Substitutions in a nanobody against GroES

The starting design is a 119-residue nanobody modelled against the bacterial co-chaperonin GroES, touching it with all three binding loops (CDR1, CDR2 and CDR3) and part of its framework. All structures and effects here come from computation, not experiment.

Target: MKIQPLGDRVVVKPIEQESKTKSGIIIPDTVEKEKPEQAEVLAVGPGKMLENGQRQIMEVQVGQKVMFKKWAPDEVEIDKQKYLIIKSEDVIAIVE

Starting binder: QVQLQESGGGLVQAGGSLRLSCAASGSFDVVLEMGWYRQAPGKLRELVAAILLSGSATYADSVKGRFTISRDNAKNTVYLQMNSLKAEDTAVYYCNAWVGYPGYIEEYWGQGTQVTVSS

Folding the sequences together gives this model.
């Protein structure tokens, strides 16, 4: 299968997150459900075509870890694994 | 084109161990995700484990604690250490990879390697 993200779309693979802080404080389930999700970037679109004929500069790169809004992505299941397609505007941060 | 070459399968007694290897070769920018699937006769192919370029790994519930996936990014090679093998682990094991190119990713499969666990 071949996946080519269009416009400002980014294909990412979700990463599991820790549910505890370093101090051992247990994070309540409600707070955990509100946390931004993290994923690894697999493919980056060319950017939206702008009115001046130039492409939007994409700030994310393949291989980076990113945070995004939990309900922003579209899910794609391939061979029983989840992949996410998200808009660049819904990416909150790059995690180094 | 990308080729995936599996090795390390074979016959082993229950409770034993095997280590599978799979090397990616060909023309590509980066191997992004590598993993192992298995298929027993008359069953659907199922995920066993997968590992991202960063080393973040996912496991099927049935193999957690017994199997360990790892990768050598310099060699574009994925490994599956299979411990405490059971008869239910008998299957053909397929290497899988998502390979990066400019602007897209593409999925590739190996030919498979047989793992047989005797009781």
């Amino acid at each position: 299968m071949k996946i080519q993200p269009l416009g400002d779309r980014v294909v990412v693979k979700p990463i599991e997150q820790e549910s505890k802080t370093k101090s051992g404080i247990i994070i309540p389930d409600t707070v955990e459900k509100e946390k931004p999700e993290q994923a690894e970037v697999l493919a980056v679109g060319p950017g939206k075509m702008l009115e001046n004929g130039q492409r939007q500069i994409m700030e994310v790169q393949v291989g980076q870890k990113v945070m995004f809004k939990k309900w922003a992505p579209d899910e794609v299941e391939i061979d029983k694994q989840k992949y996410l397609i998200i808009k660049s505007e819904d990416v909150i941060a790059i995690v180094e | 084109q990308v080729q995936l070459q599996e090795s390390g399968g074979g016959l082993v007694q229950a409770g034993g161990s095997l280590r599978l290897s799979c090397a990616a070769s060909g023309s590509f920018d980066v191997v992004l995700e590598m993993g192992w699937y298995r298929q027993a006769p008359g069953k659907l192919r199922e995920l066993v484990a997968a590992i991202l370029l960063s080393g973040s790994a996912t496991y099927a519930d049935s193999v957690k604690g017994r199997f360990t996936i790892s990768r050598d990014n310099a060699k574009n090679t994925v490994y599956l250490q299979m411990n405490s093998l059971k008869a239910e682990d008998t299957a053909v094991y397929y290497c899988n990879a998502w390979v990066g190119y400019p602007g897209y990713i593409e999925e590739y499969w190996g030919q498979g390697t047989q793992v047989t666990v005797s009781s």

Numbering is sequential along each chain, with no antibody scheme. CDR3 runs along the target's first strand, where binder I105 and E107 make backbone hydrogen bonds with target I3 and M1. Binder W98 rests against target M1, I3, I78 and Y83. CDR1 reaches target K13 and L42, CDR2 bonds to target E40, and the framework meets target D79 and Q81. This design is our first lead.

Problem: If we swap in L52P and G103Q, does the binder hold the target any differently?

Solution: Yes, it is predicted to hold far less well. In the lead, L52 of CDR2 lies against target K13 and E40, while G103 of CDR3 grazes target Q4, P5 and V44. The variant cannot be placed reliably. Adding proline or losing glycine could each strain a loop.

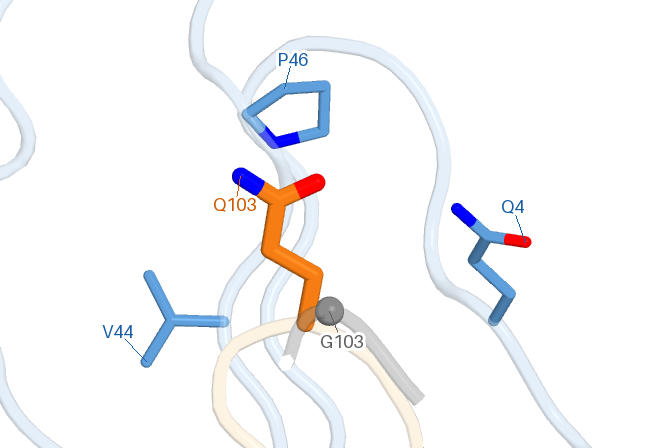
G103Q, with the old residue gray, the new one orange, and target Q4, V44 and P46 blue. In every panel, a dashed line is a polar contact in that particular model; only those that persist from model to model count as bonds in the text.

Problem: Consider Y104W. Is it worth making?

Solution: Probably, yes: a gain in binding is predicted. Both rings at this CDR3 position lie against target K2 and Q4, and the broader tryptophan may cover them better. Although binder R45 loses its salt bridge to target D79, this variant becomes the current lead.

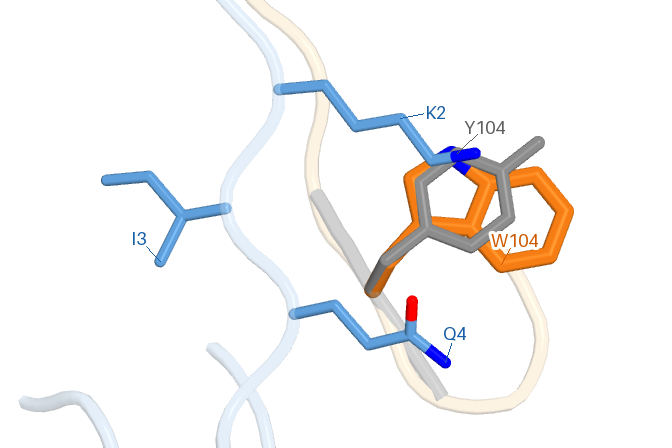
Y104W beside target K2, I3 and Q4.

Problem: Suppose V30R and E33Q were present. Would this be a poorer binder?

Solution: No, a better one is predicted. In CDR1, V30 only brushes target V62, whereas R30 hydrogen-bonds to its backbone, and binder L32 gains packing there. E33 has a salt bridge to target K13 and a hydrogen bond to target Y83; Q33 gives up the bridge but bonds to both target Q81 and Y83. Either substitution may be responsible, and both are carried forward.

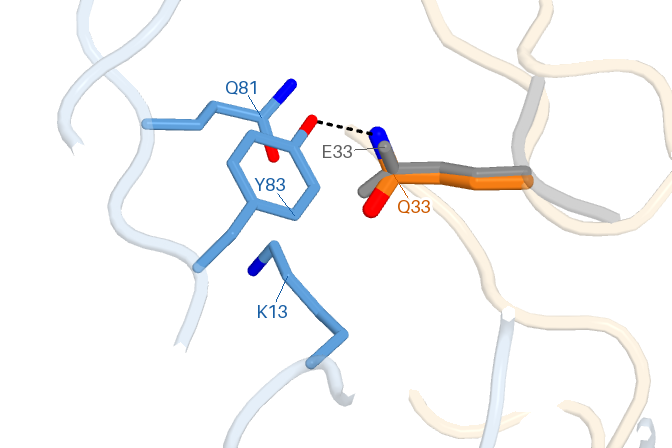
E33Q beside target K13, Q81 and Y83.

Problem: Will the target be bound less tightly after A50Q and L52E?

Solution: Yes, far less tightly in the prediction, with no dependable pose. In CDR2, A50 scarcely reaches target Q81. Glutamate at 52 would put a negative charge near target E40, a plausible but unisolated cause.

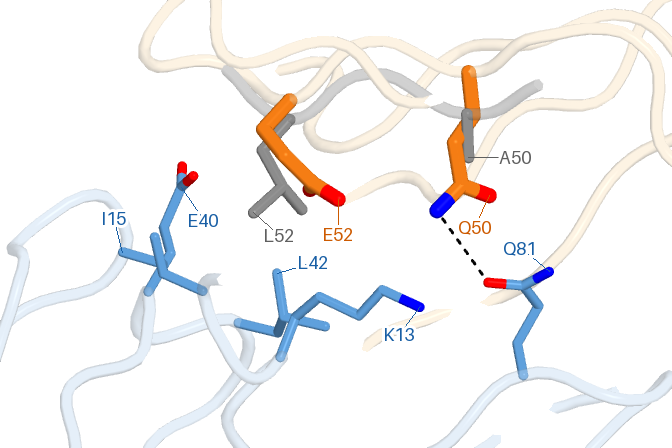
A50Q and L52E with target K13, I15, E40, L42 and Q81.

Problem: Can you tell how binding shifts, if at all, with W98H?

Solution: Predicted binding shifts sharply downward. W98 in CDR3 packs against target M1, I3, I78 and Y83, and hydrogen-bonds to that tyrosine. Histidine, which yields no trustworthy placement, is probably too small and polar for this hydrophobic patch.

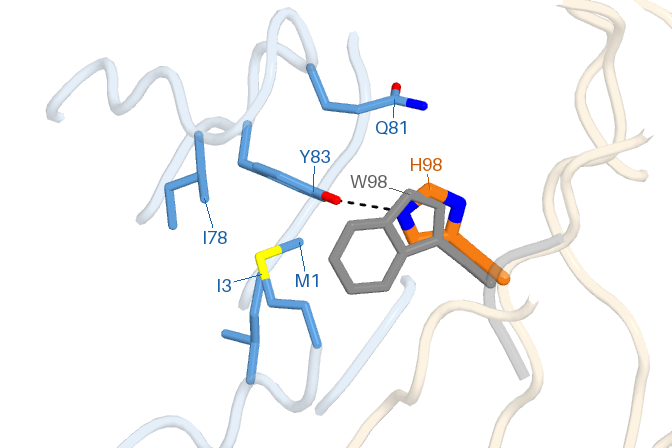
W98H among target M1, I3, I78, Q81 and Y83.

Problem: Do Q33Y and I105L leave affinity intact?

Solution: No, computed affinity drops steeply, and the pose is uncertain. In the current lead, Q33 bonds to target Q81 and Y83, and I105 nestles against target I3, L42 and A43. Tyrosine may crowd the first site, or leucine may fit the second poorly.

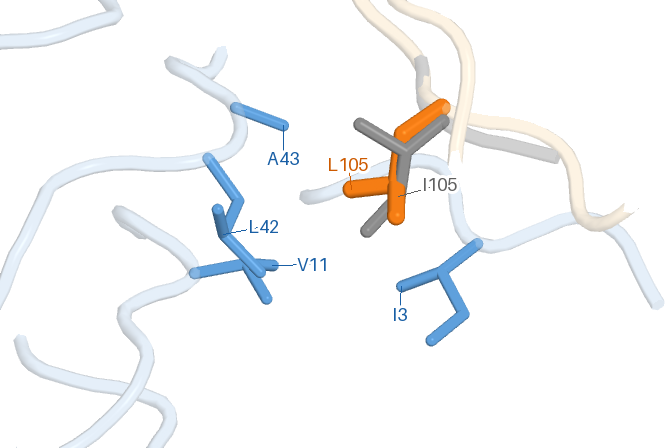
I105L among target I3, V11, L42 and A43.

Problem: If we swap in L52S and W104I, does the binder's hold change?

Solution: Yes, it is expected to lose much of its hold. No reliable complex emerges, but both side chains shrink, so cover is probably lost over target K13 and E40 at one site and target K2 and Q4 at the other.

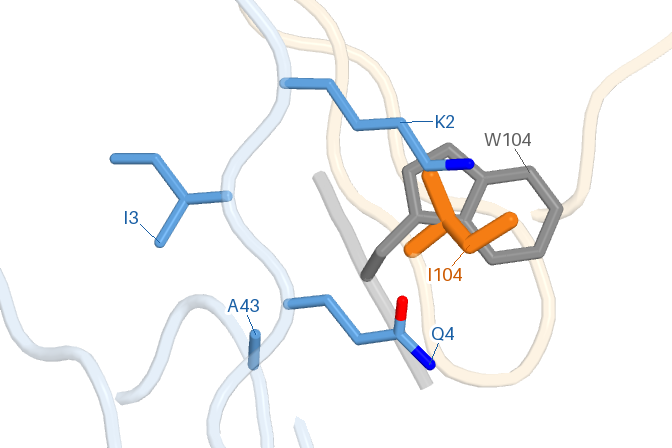
W104I laid onto the earlier pose, with target K2, I3, Q4 and A43.

Problem: Consider G103A with E107L. Are they worth making?

Solution: Probably, yes: binding is predicted to improve. A103, like the glycine, hardly touches the target. L107 keeps the backbone bond to target M1 but not the packing, and removes a negative charge near target D79. Binder Q33 also gains packing against target K13 and Y83. Relief of repulsion is a likely explanation, though neither substitution is tested alone. Both join the current lead.

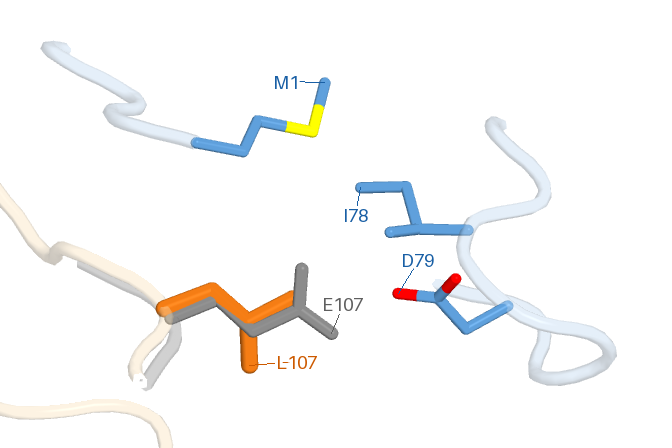
E107L beside target M1, I78 and D79.

Problem: Suppose L32R and L107I were present. Would the binder be poorer?

Solution: Yes, far poorer by prediction, with no settled pose. L32 in CDR1 rests on target L42 and V62, a hydrophobic surface unlikely to welcome arginine. Isoleucine branches close to the backbone and might also disturb the bond from position 107 to target M1.

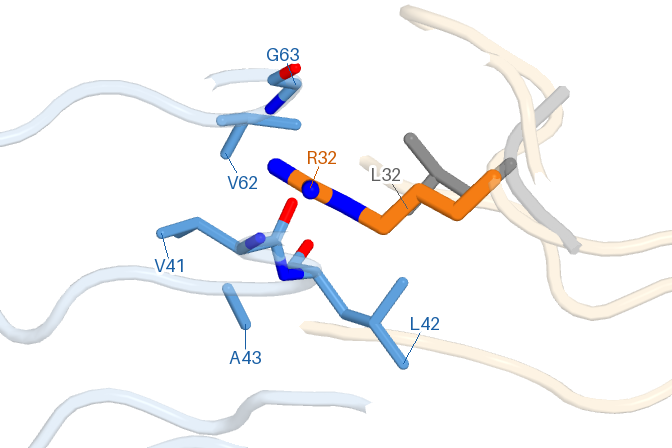
L32R laid onto the earlier pose, with target V41, L42, A43, V62 and G63.

Problem: Will the target be bound less tightly after L52G and I105L?

Solution: Yes, less tightly, as modelled. G52 loses the leucine's packing and only skims target E40. Binder S54 loses a hydrogen bond to that glutamate, and binder Q33 its packing on target Y83. L105 keeps the isoleucine's contacts and adds target V11, so the glycine looks the likelier cause.

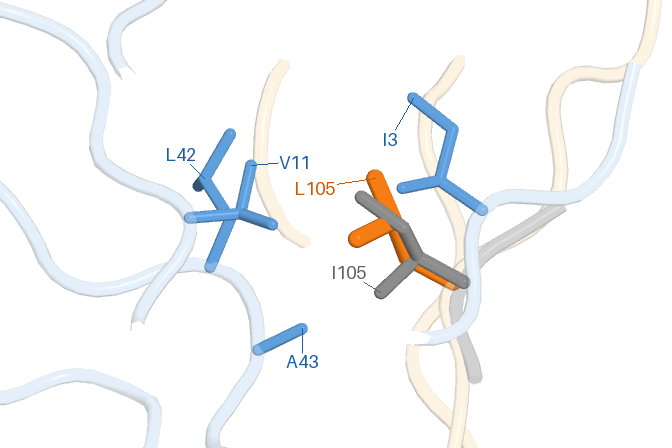
I105L with target I3, V11, L42 and A43.

Problem: How does binding shift, if at all, with I105H?

Solution: It shifts far downward in the calculation, leaving no credible pose. A polar ring presumably cannot replace isoleucine against the hydrophobic strand residues I3, L42 and A43 of the target.

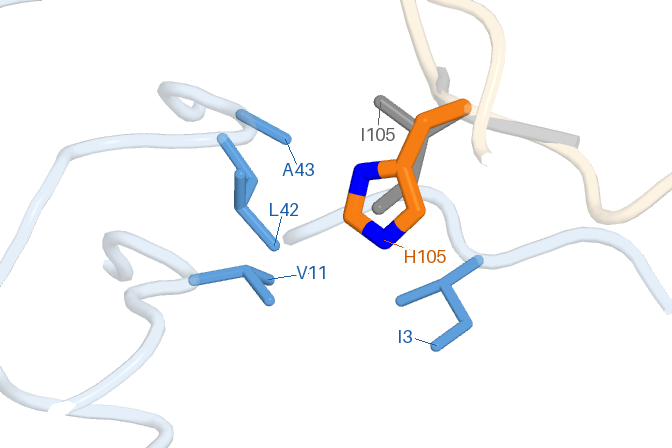
I105H laid onto the earlier pose, with target I3, V11, L42 and A43.

Problem: Do W104L and L107H leave affinity intact?

Solution: No, predicted affinity falls heavily. Position 104 loses its ring over target K2 and Q4, and histidine arrives where L107 bonds to target M1. Without a dependable structure, the loss cannot be divided between them.

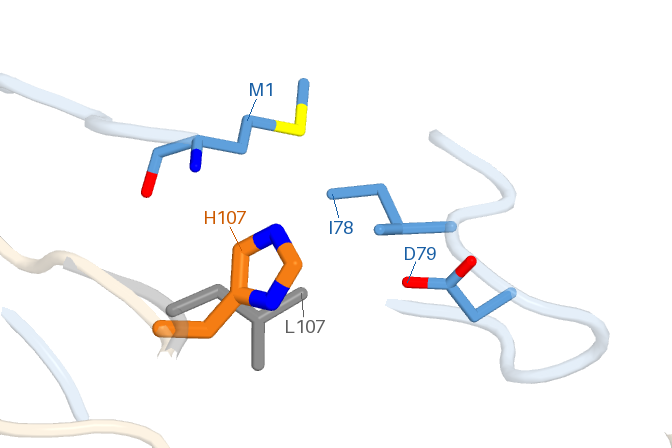
L107H laid onto the earlier pose, with target M1, I78 and D79.

Problem: If we swap in I105G, does the binder hold on any differently?

Solution: Yes, its predicted hold is far weaker, and its placement is unclear. Glycine could in principle keep the backbone bond to target I3, but offers no side chain to target I3, L42 or A43, and may loosen the loop.

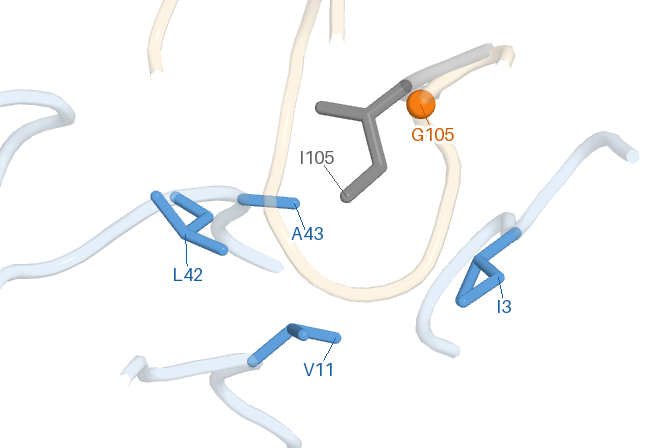
I105G laid onto the earlier pose, with target I3, V11, L42 and A43.

Problem: Consider W104F with L107V. Are they worth making?

Solution: Probably not; binding is predicted to fall. F104 still meets target K2 and Q4, and V107 keeps the bond to target M1 while adding packing. Elsewhere, binder Q33 trades its bond to target Q81 and packing on target K13 for a bond to that lysine, binder W98 reaches target L42, and binder S54 loses its backbone bond to target E40. These mixed changes point to no single cause.

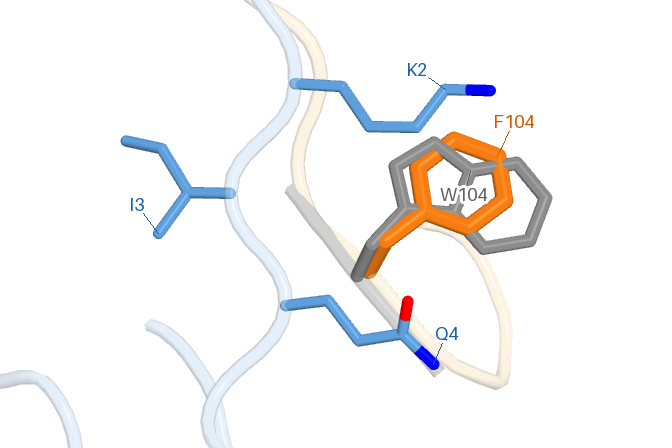
W104F beside target K2, I3 and Q4.

Problem: Suppose L52Y and W104Y were present. Would this be a poorer binder?

Solution: Yes, a much poorer one is predicted. Y52 keeps target K13 but leaves target E40, reaching target I15 and the backbone of target P14. Y104 still touches target K2 and Q4, while binder W98 loses target M1. Undoing the earlier tryptophan substitution probably contributes, but the contacts do not explain so large a fall.

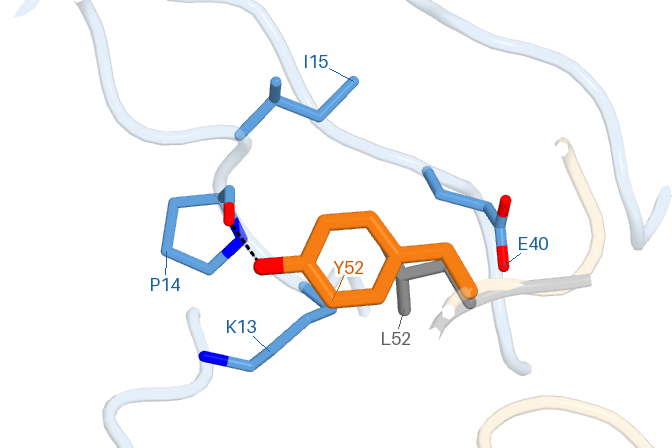
L52Y beside target K13, P14, I15 and E40.

Problem: Will the target be bound less tightly after A50M and L52F?

Solution: Yes, weaker binding is predicted. M50 now packs against target K13 and Q81, and F52 adds target I15 to the leucine's contacts. However, binder Q33 loses its bond to target Q81 and packing on target Y83, and binder Y37 loses its bond to the backbone of target D79. The added bulk may displace these neighbours.

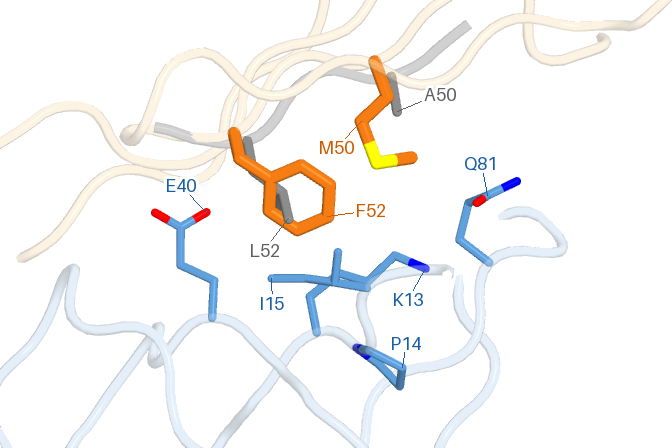
A50M and L52F with target K13, P14, I15, E40 and Q81.

The best design overall carries V30R, E33Q, G103A, Y104W and E107L. It is predicted to bind far better than the start, with a confidently modelled interface, although the R30 hydrogen bond is not among its final contacts.

Final binder: QVQLQESGGGLVQAGGSLRLSCAASGSFDRVLQMGWYRQAPGKLRELVAAILLSGSATYADSVKGRFTISRDNAKNTVYLQMNSLKAEDTAVYYCNAWVGYPAWIELYWGQGTQVTVSS

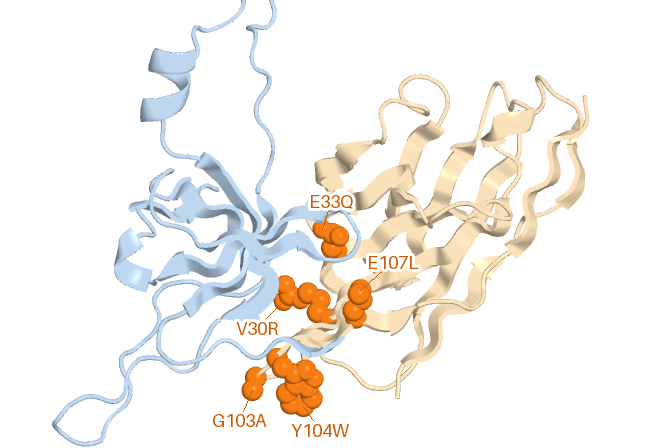
The final complex, with the target pale blue, the binder pale orange, and side chains that differ from the start as orange spheres.

What does this target want from a binder? The predictions favor a CDR3 paired with the target's first strand, with tryptophan at 98 and 104 and isoleucine at 105, each supported by single substitutions. On the less direct evidence of paired substitutions, they favor leucine at binder positions 32, 52 and 107, glutamine at 33 and small residues at 50 and 103, with the hydrogen bonds to target E40, D79, Q81 and Y83 preserved. They argue against negative charge near target E40 or D79, polar or tiny side chains on the hydrophobic patches, and extra bulk in CDR2, even when it adds contacts.